# Substitutions in a minibinder against a PIN-family toxin

Target residue Y16 offers a broad aromatic ring, a hydroxyl and an accessible backbone, and the starting binder gathers around it from two helices. It belongs to a putative PIN-family toxin of a toxin-antitoxin system from unclassified Candidatus Omnitrophota; the sequence may be one domain of that protein. All structures and binding outcomes here are computed, and none is measured.

Target: MVRVFLDANVYFAGCYSAKGASALLLKLAVRKRLQVVASRLVLREAERNLHAKADRKALRVFHRFLETATPRILRTPSAKTLAAYETIIHPKDVPVLAAAVEAKVDYLVTLDRRHFFAPLVEARIKSPRILAPGDFLQEWLSR

Starting binder, 74 residues: QDKLKAFLDFISSPAFKKVMEFMAEADEKLEAKFFGDDDDDSEDGEDFREAYDEEFDEVFSDFYEELERVIDSM

Predicted complex (target, then binder):
Amino acid sequence: MVRVFLDANVYFAGCYSAKGASALLLKLAVRKRLQVVASRLVLREAERNLHAKADRKALRVFHRFLETATPRILRTPSAKTLAAYETIIHPKDVPVLAAAVEAKVDYLVTLDRRHFFAPLVEARIKSPRILAPGDFLQEWLSR
Amino acid sequence: QDKLKAFLDFISSPAFKKVMEFMAEADEKLEAKFFGDDDDDSEDGEDFREAYDEEFDEVFSDFYEELERVIDSM
């Protein structure tokens, strides 16, 4: 079973619009075609953003996703683990990257192209693979 | 019978690739709108959501339904 860690912006996009690549990814997870791995921090961030920037419909989609896809919830990374990534990626993204690497997921899926797809991250992080939702889906469907 | 072949032909088709490109673009536009670093001069996120739906329906509604069906059969 392919294991994926989703950044908060993927949850937001997938819950906000039913017709994007993030939405299709969430549907695969609900159907148990892949295993979603998450941290409490990323889920709280997604919920906060949906509450602040979207609407109640999107927030209900998010809560139903949690009930049906049942992501595996990780323990919080240690301070030592977090410190290891502070020189690799923008500080706001360190917790997401650290959690995904520590969990040894197959993919980290994110829409934050500015920070997660920077050359330093690519050079230093060999696993997981880091992809945008559309690229992940094309790769997953081609297997 | 030839279900696997039909599925592989579908996901390799230009129409499928076009739909995937629109879906990926929709995500990227949402990211830029709500989480971009620059000032977001877009005044109405609801209009953005509606514009995407209209473009999608004009070009790929039949293929979106087929994509849903294929995923359900996997």
């Amino acid at each position: 079973m392919v294991r994926v860690f989703l950044d908060a912006n993927v949850y937001f996009a997938g819950c906000y619009s039913a017709k994007g690549a993030s939405a299709l990814l969430l549907k695969l997870a609900v159907r148990k075609r892949l295993q979603v791995v998450a941290s409490r921090l990323v889920l709280r961030e997604a919920e906060r953003n949906l509450h602040a920037k979207a609407d109640r419909k999107a927030l209900r989609v998010f809560h139903r996703f949690l009930e049906t896809a049942t992501p595996r919830i990780l323990r919080t990374p240690s301070a030592k683990t977090l410190a290891a990534y502070e020189t690799i990626i923008h500080p706001k993204d360190v917790p997401v990257l650290a959690a995904a690497v520590e969990a040894k997921v197959d993919y980290l899926v994110t829409l934050d192209r500015r920070h997660f797809f920077a050359p330093l991250v690519e050079a230093r992080i060999k696993s997981p693979r880091i992809l945008a939702p559309g690229d992940f889906l094309q790769e997953w469907l081609s297997r | 019978q030839d279900k696997l072949k039909a599925f592989l032909d579908f996901i390799s088709s230009p129409a499928f690739k076009k739909v995937m490109e629109f879906m990926a673009e929709a995500d990227e536009k949402l990211e830029a709108k709500f989480f971009g670093d620059d000032d977001d001069d877009s005044e109405d996120g609801e209009d953005f959501r509606e514009a995407y739906d209209e473009e999608f329906d004009e070009v790929f509604s039949d293929f979106y339904e087929e994509l849903e069906r294929v995923i359900d059969s996997m």

The binder's second helix runs from target L137 past G20–S22 to F12 and Y16. Its third follows target Y16, K19, K27 and R31, and its first meets target L141. Each variant is made from the parent, the best design so far, and compared with it.

## A26T, D27G and E46W

These substitutions together are predicted to make the binder inferior to the parent. Binder D27 originally hydrogen-bonds to target S22 and the backbone of A21 and S22, which glycine has no side chain to do. Binder A26 only grazes target G20, and E46 sits near the like-charged target D55. Losing the aspartate is a plausible cause, but the variant has no reliable modelled placement and the changes cannot be separated.

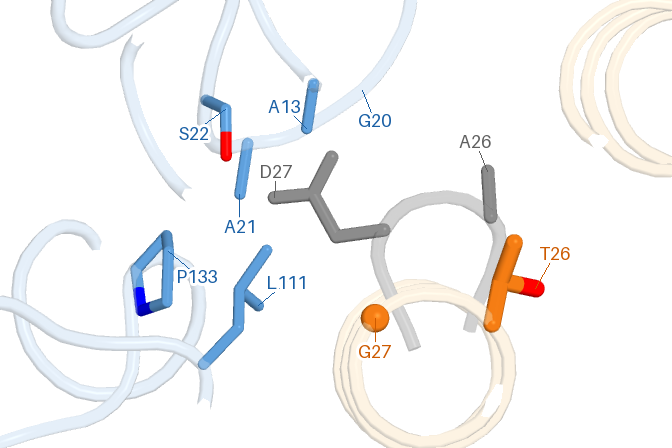
D27G and A26T near target G20, A21, S22 and L111, with old side chains gray, new ones orange and target residues blue. Each close-up shows one of several predicted models, with close polar atoms joined by dashes; some don't hold up in repeat predictions, and the text doesn't count them.

## E28K, F35L and E46D

This combination is predicted to destabilize the complex. E28K replaces a salt bridge to target R113 with a potential repulsion. F35L shrinks a side chain lying against target F12, N49 and K53, while E46D keeps the negative charge near target D55. The new complex is too uncertain to show which matters.

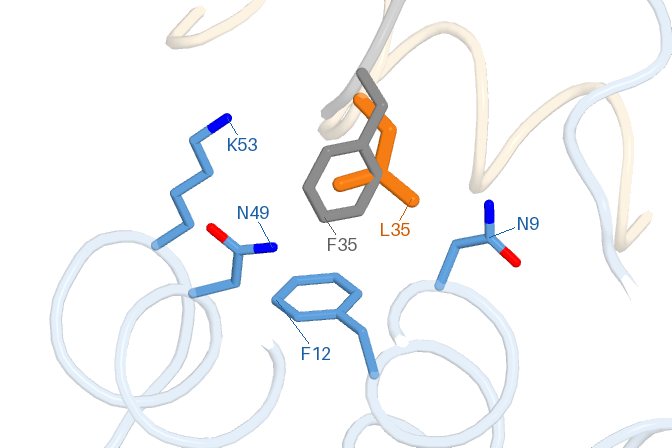
F35L beside target N9, F12, N49 and K53.

## I71F

I71F brings no appreciable change in predicted binding. The isoleucine rests on target L24, whereas phenylalanine reaches target L28 and R33 and bonds to R33 through its backbone. Binder F63 takes over at target L24, so the contacts seem to be redistributed without net gain. The parent keeps I71.

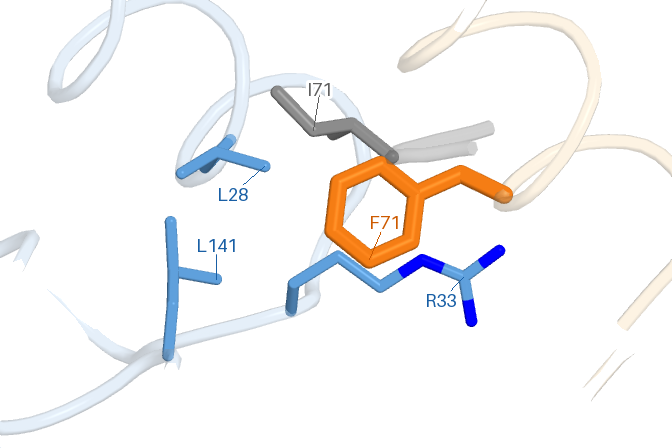
I71F near target L28, R33 and L141, with the old binder laid onto the new pose.

## M20D and I71F

Against the parent, this variant ranks lower for predicted binding. No dependable arrangement emerges, but I71F alone is neutral, which points to M20D. Methionine lies against target L137 and Q138, and a short, charged aspartate probably suits that partly hydrophobic surface poorly.

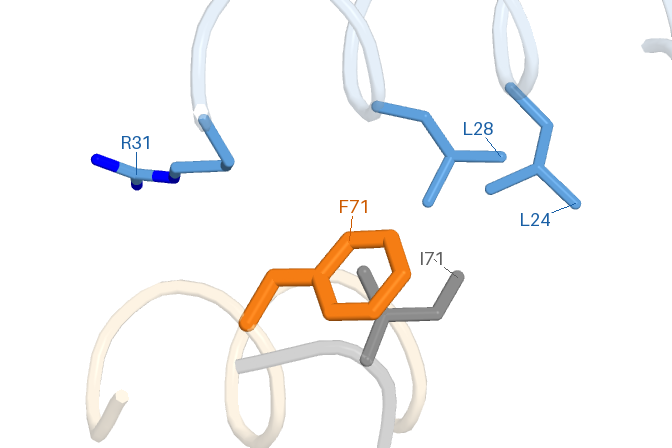
I71F beside target L24, L28 and R31.

## R49K

R49K is expected to preserve affinity. Lysine still lies along target Y16 and hydrogen-bonds to its backbone, but loses arginine's salt bridge to target D55. That bridge appears dispensable while the Y16 contacts survive. The parent keeps R49.

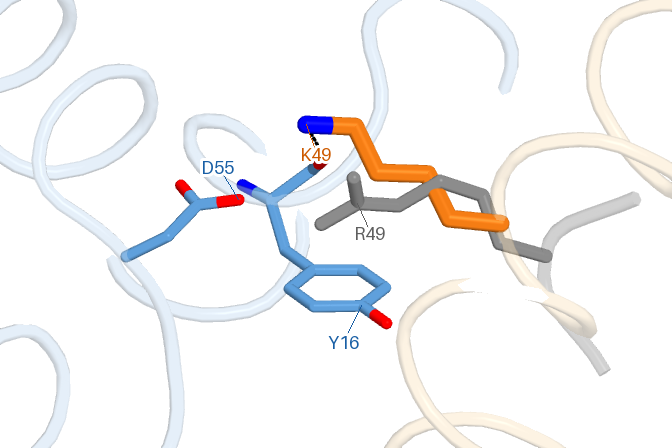
R49K beside target Y16 and D55.

## D27T

D27T presumably leaves the binder inferior to the parent in predicted binding. Aspartate meets target A21 and S22 at the start of a helix, where exposed backbone NH groups favor a negatively charged acceptor. Neutral, branched threonine probably cannot reproduce this cap. Its own contacts are unresolved, but this single substitution isolates the importance of D27.

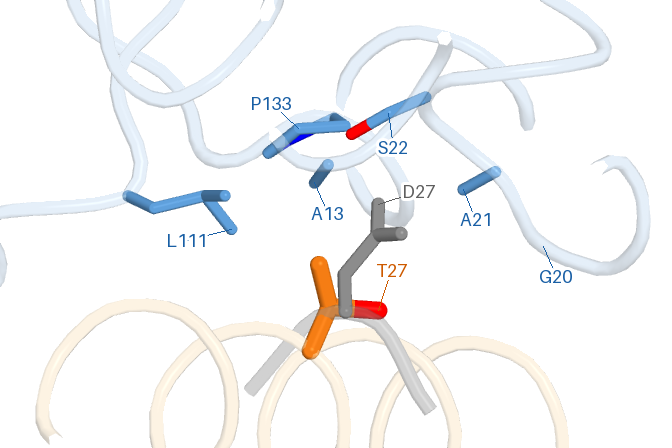
D27T near target G20, A21, S22 and L111.

## F35L and Y52F

This pair leaves the computed stability of the complex about unchanged. Leucine holds target F12 and N49, trading K53 for N9. Binder residue 52 shifts from target K19 to S17, and binder F48 and R49 gain contacts with target Y16. Leucine is tolerated in this setting, which casts suspicion on E28K or E46D in the earlier combination. Neither substitution is kept.

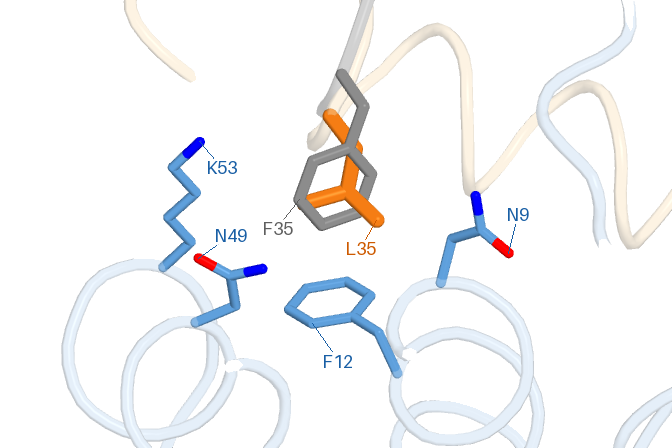
F35L among target N9, F12, N49 and K53.

## F34Y and F56N

The prediction for this pair is much the same binding. Tyrosine retains the ring's contacts with target F12, Y16 and K53 and the backbone bond to K53, adding a hydrogen bond to Y16. Asparagine still touches target K19, as phenylalanine does. The extra bond brings no evident net benefit, and the parent stands.

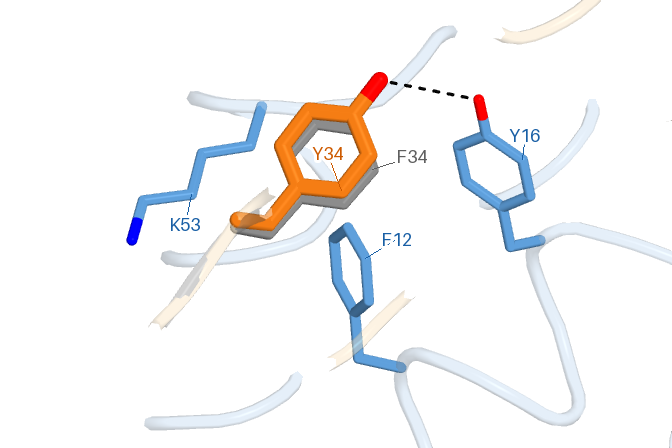
F34Y beside target F12, Y16 and K53.

## E31I, K33I and D37A

This variant ranks above the parent for predicted binding. Isoleucine 31 meets target N9 and L111, as glutamate does, and may help by covering the leucine without burying a charge. Binder residue 33 has no persistent target contact in either form, and D37A gives up a salt bridge to target R114. Elsewhere, the backbone of binder E46 gains a bond to target Y16, while binder L30 leaves target A13. Credit cannot be divided, and all three pass into the new parent.

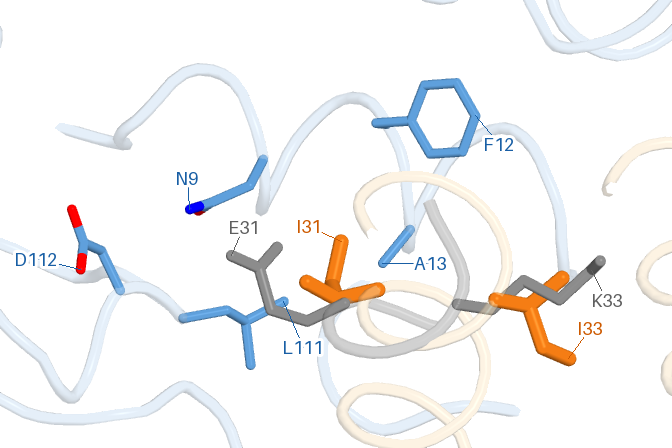
E31I and K33I near target N9, F12, A13 and L111.

## A37G

A37G is predicted to enhance affinity. Neither residue keeps contact with the target, and binder L67 loses its contact with target L24, so the contacts do not explain the gain. Glycine may let the loop between the second and third helices bend more comfortably. It is carried forward.

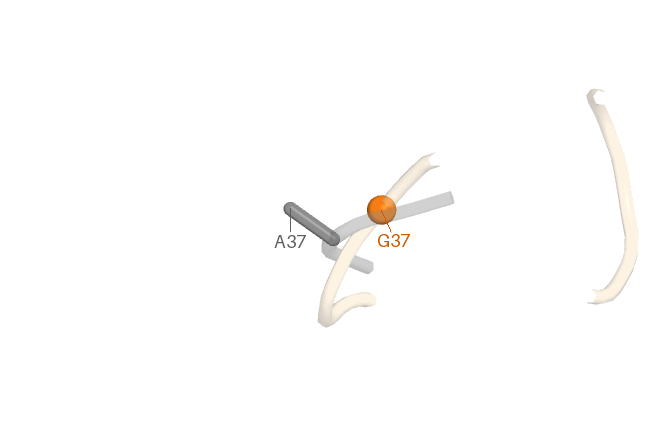
A37G, with no target residue close enough to be drawn.

## D27V and Y52E

These substitutions make the binder far inferior to the parent in predicted binding. Valine cannot supply the aspartate's hydrogen bonds to target S22. Glutamate removes a tyrosine that now lies against target K19 and bonds to its backbone. The variant cannot be placed with certainty; the result fits D27T, although Y52E may contribute.

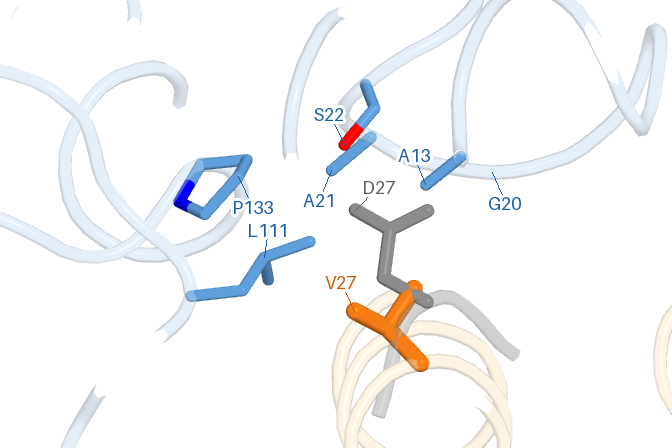
D27V near target G20, A21, S22 and L111.

## S61D

S61D leaves the modelled complex about as stable as before. Neither serine nor aspartate engages the target consistently, so the added charge probably has little to act on. The parent keeps S61.

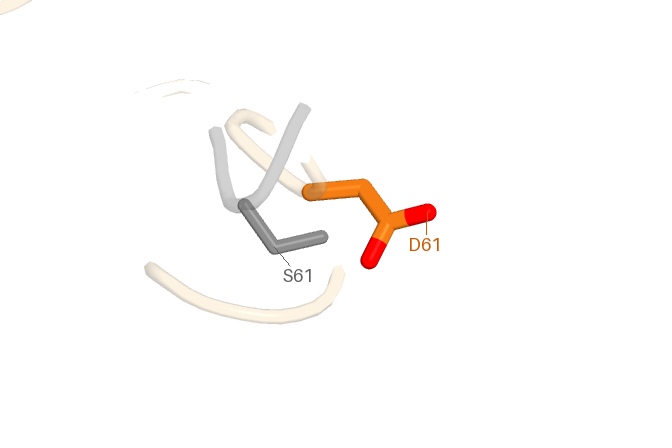
S61D, with no target residue near enough to show.

## F34Y, F35T and R49F

This trio gives a much worse predicted binder. F35T strips away a large hydrophobic side chain at target F12, and R49F removes the side-chain hydrogen bond to the backbone of target Y16 and the salt bridge to D55. Since F34Y is tolerated in an earlier pair, the other two are likelier causes, though no trustworthy structure distinguishes them.

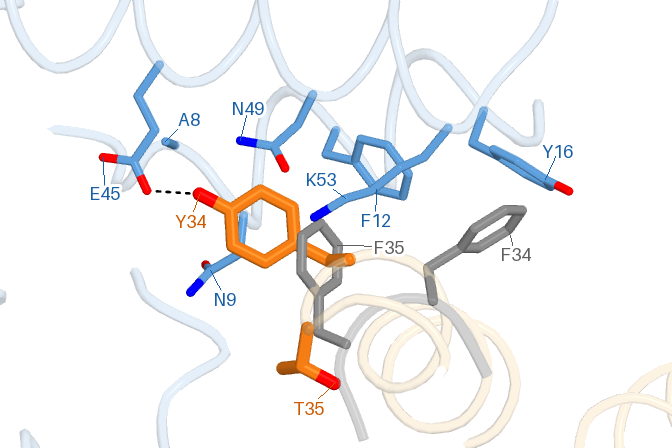
F34Y and F35T near target F12, Y16, N49 and K53.

## G45A

G45A ranks about level with the parent for predicted binding. Glycine's backbone hydrogen bond to target Y16 gives way to a nonpolar contact between alanine and the same residue. The exchange appears even, and G45 stays.

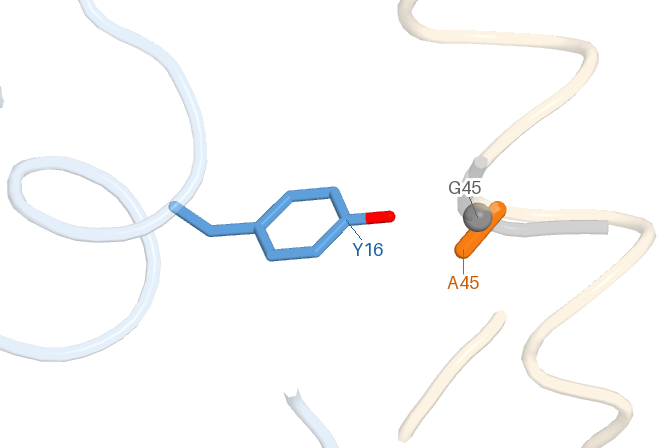
G45A beside target Y16.

## L4H and S42K

This variant is predicted to raise affinity. Serine 42 only brushes target Y16 and K53, while lysine settles against K53, perhaps using its long hydrocarbon stem despite the shared charge. Binder residue 4 makes no lasting target contact before or after. S42K offers the more visible explanation, but it is not tested alone, and both enter the parent.

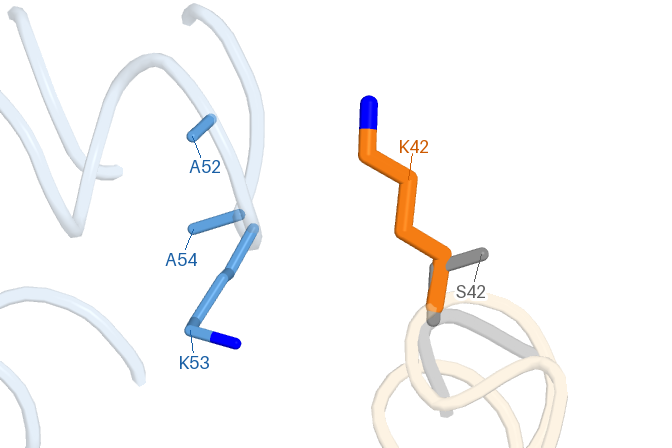
S42K near target A52, K53 and A54.

## I11L and E68L

Together these presumably make the binder superior to the parent in predicted binding. Leucine 11 keeps target L141 but loses S142. Leucine 68 abandons a salt bridge to target K27 and only skims target L24, K27 and R31. The contacts offer no clear explanation, though leucine's strong preference for helices might help. Both are retained.

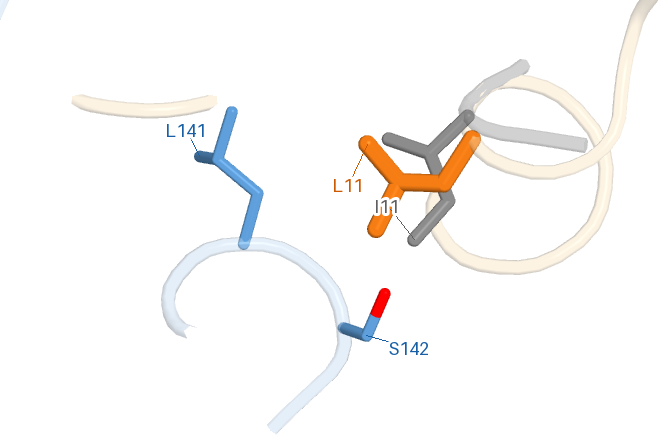
I11L beside target L141 and S142.

## The resulting design

The best design overall carries L4H, I11L, E31I, K33I, D37G, S42K and E68L. It ranks far above the start for predicted binding, and its interface is modelled with confidence.

Final binder: QDKHKAFLDFLSSPAFKKVMEFMAEADEKLIAIFFGGDDDDKEDGEDFREAYDEEFDEVFSDFYEELLRVIDSM

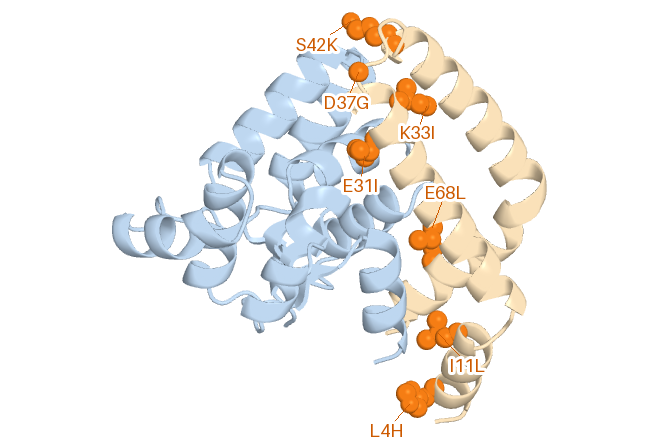
The whole final complex, with the target pale blue, the binder pale orange and side chains that differ from the start as orange spheres.

## What this target wants from a binder

The predictions most clearly favor aspartate at binder position 27, capping the target helix at A21 and S22. Threonine alone lowers predicted binding, as do combinations containing glycine or valine.

Around target F12 and Y16, they favor an aromatic at binder 34, a sizeable hydrophobic residue at 35, and arginine or lysine at 49 to reach the Y16 backbone. Small polar 35 combined with aromatic 49 is best avoided.

Binder M20 covers target L137, where aspartate appears costly. Binder L11, F16, L67 and I71 surround target L141, M23 lies across target G20, A21 and L24, and Y52 holds target K19. Of these, 16, 23 and 67 are untested. Binder E28 pairs with target R113, and the one variant reversing its charge fares worse.

Finally, the predictions favor glycine over alanine at binder 37 and, as parts of combinations, I31, K42 and L68. Salt bridges from binder 37, 49 and 68 appear expendable, so a lost bridge alone is little reason to reject a variant.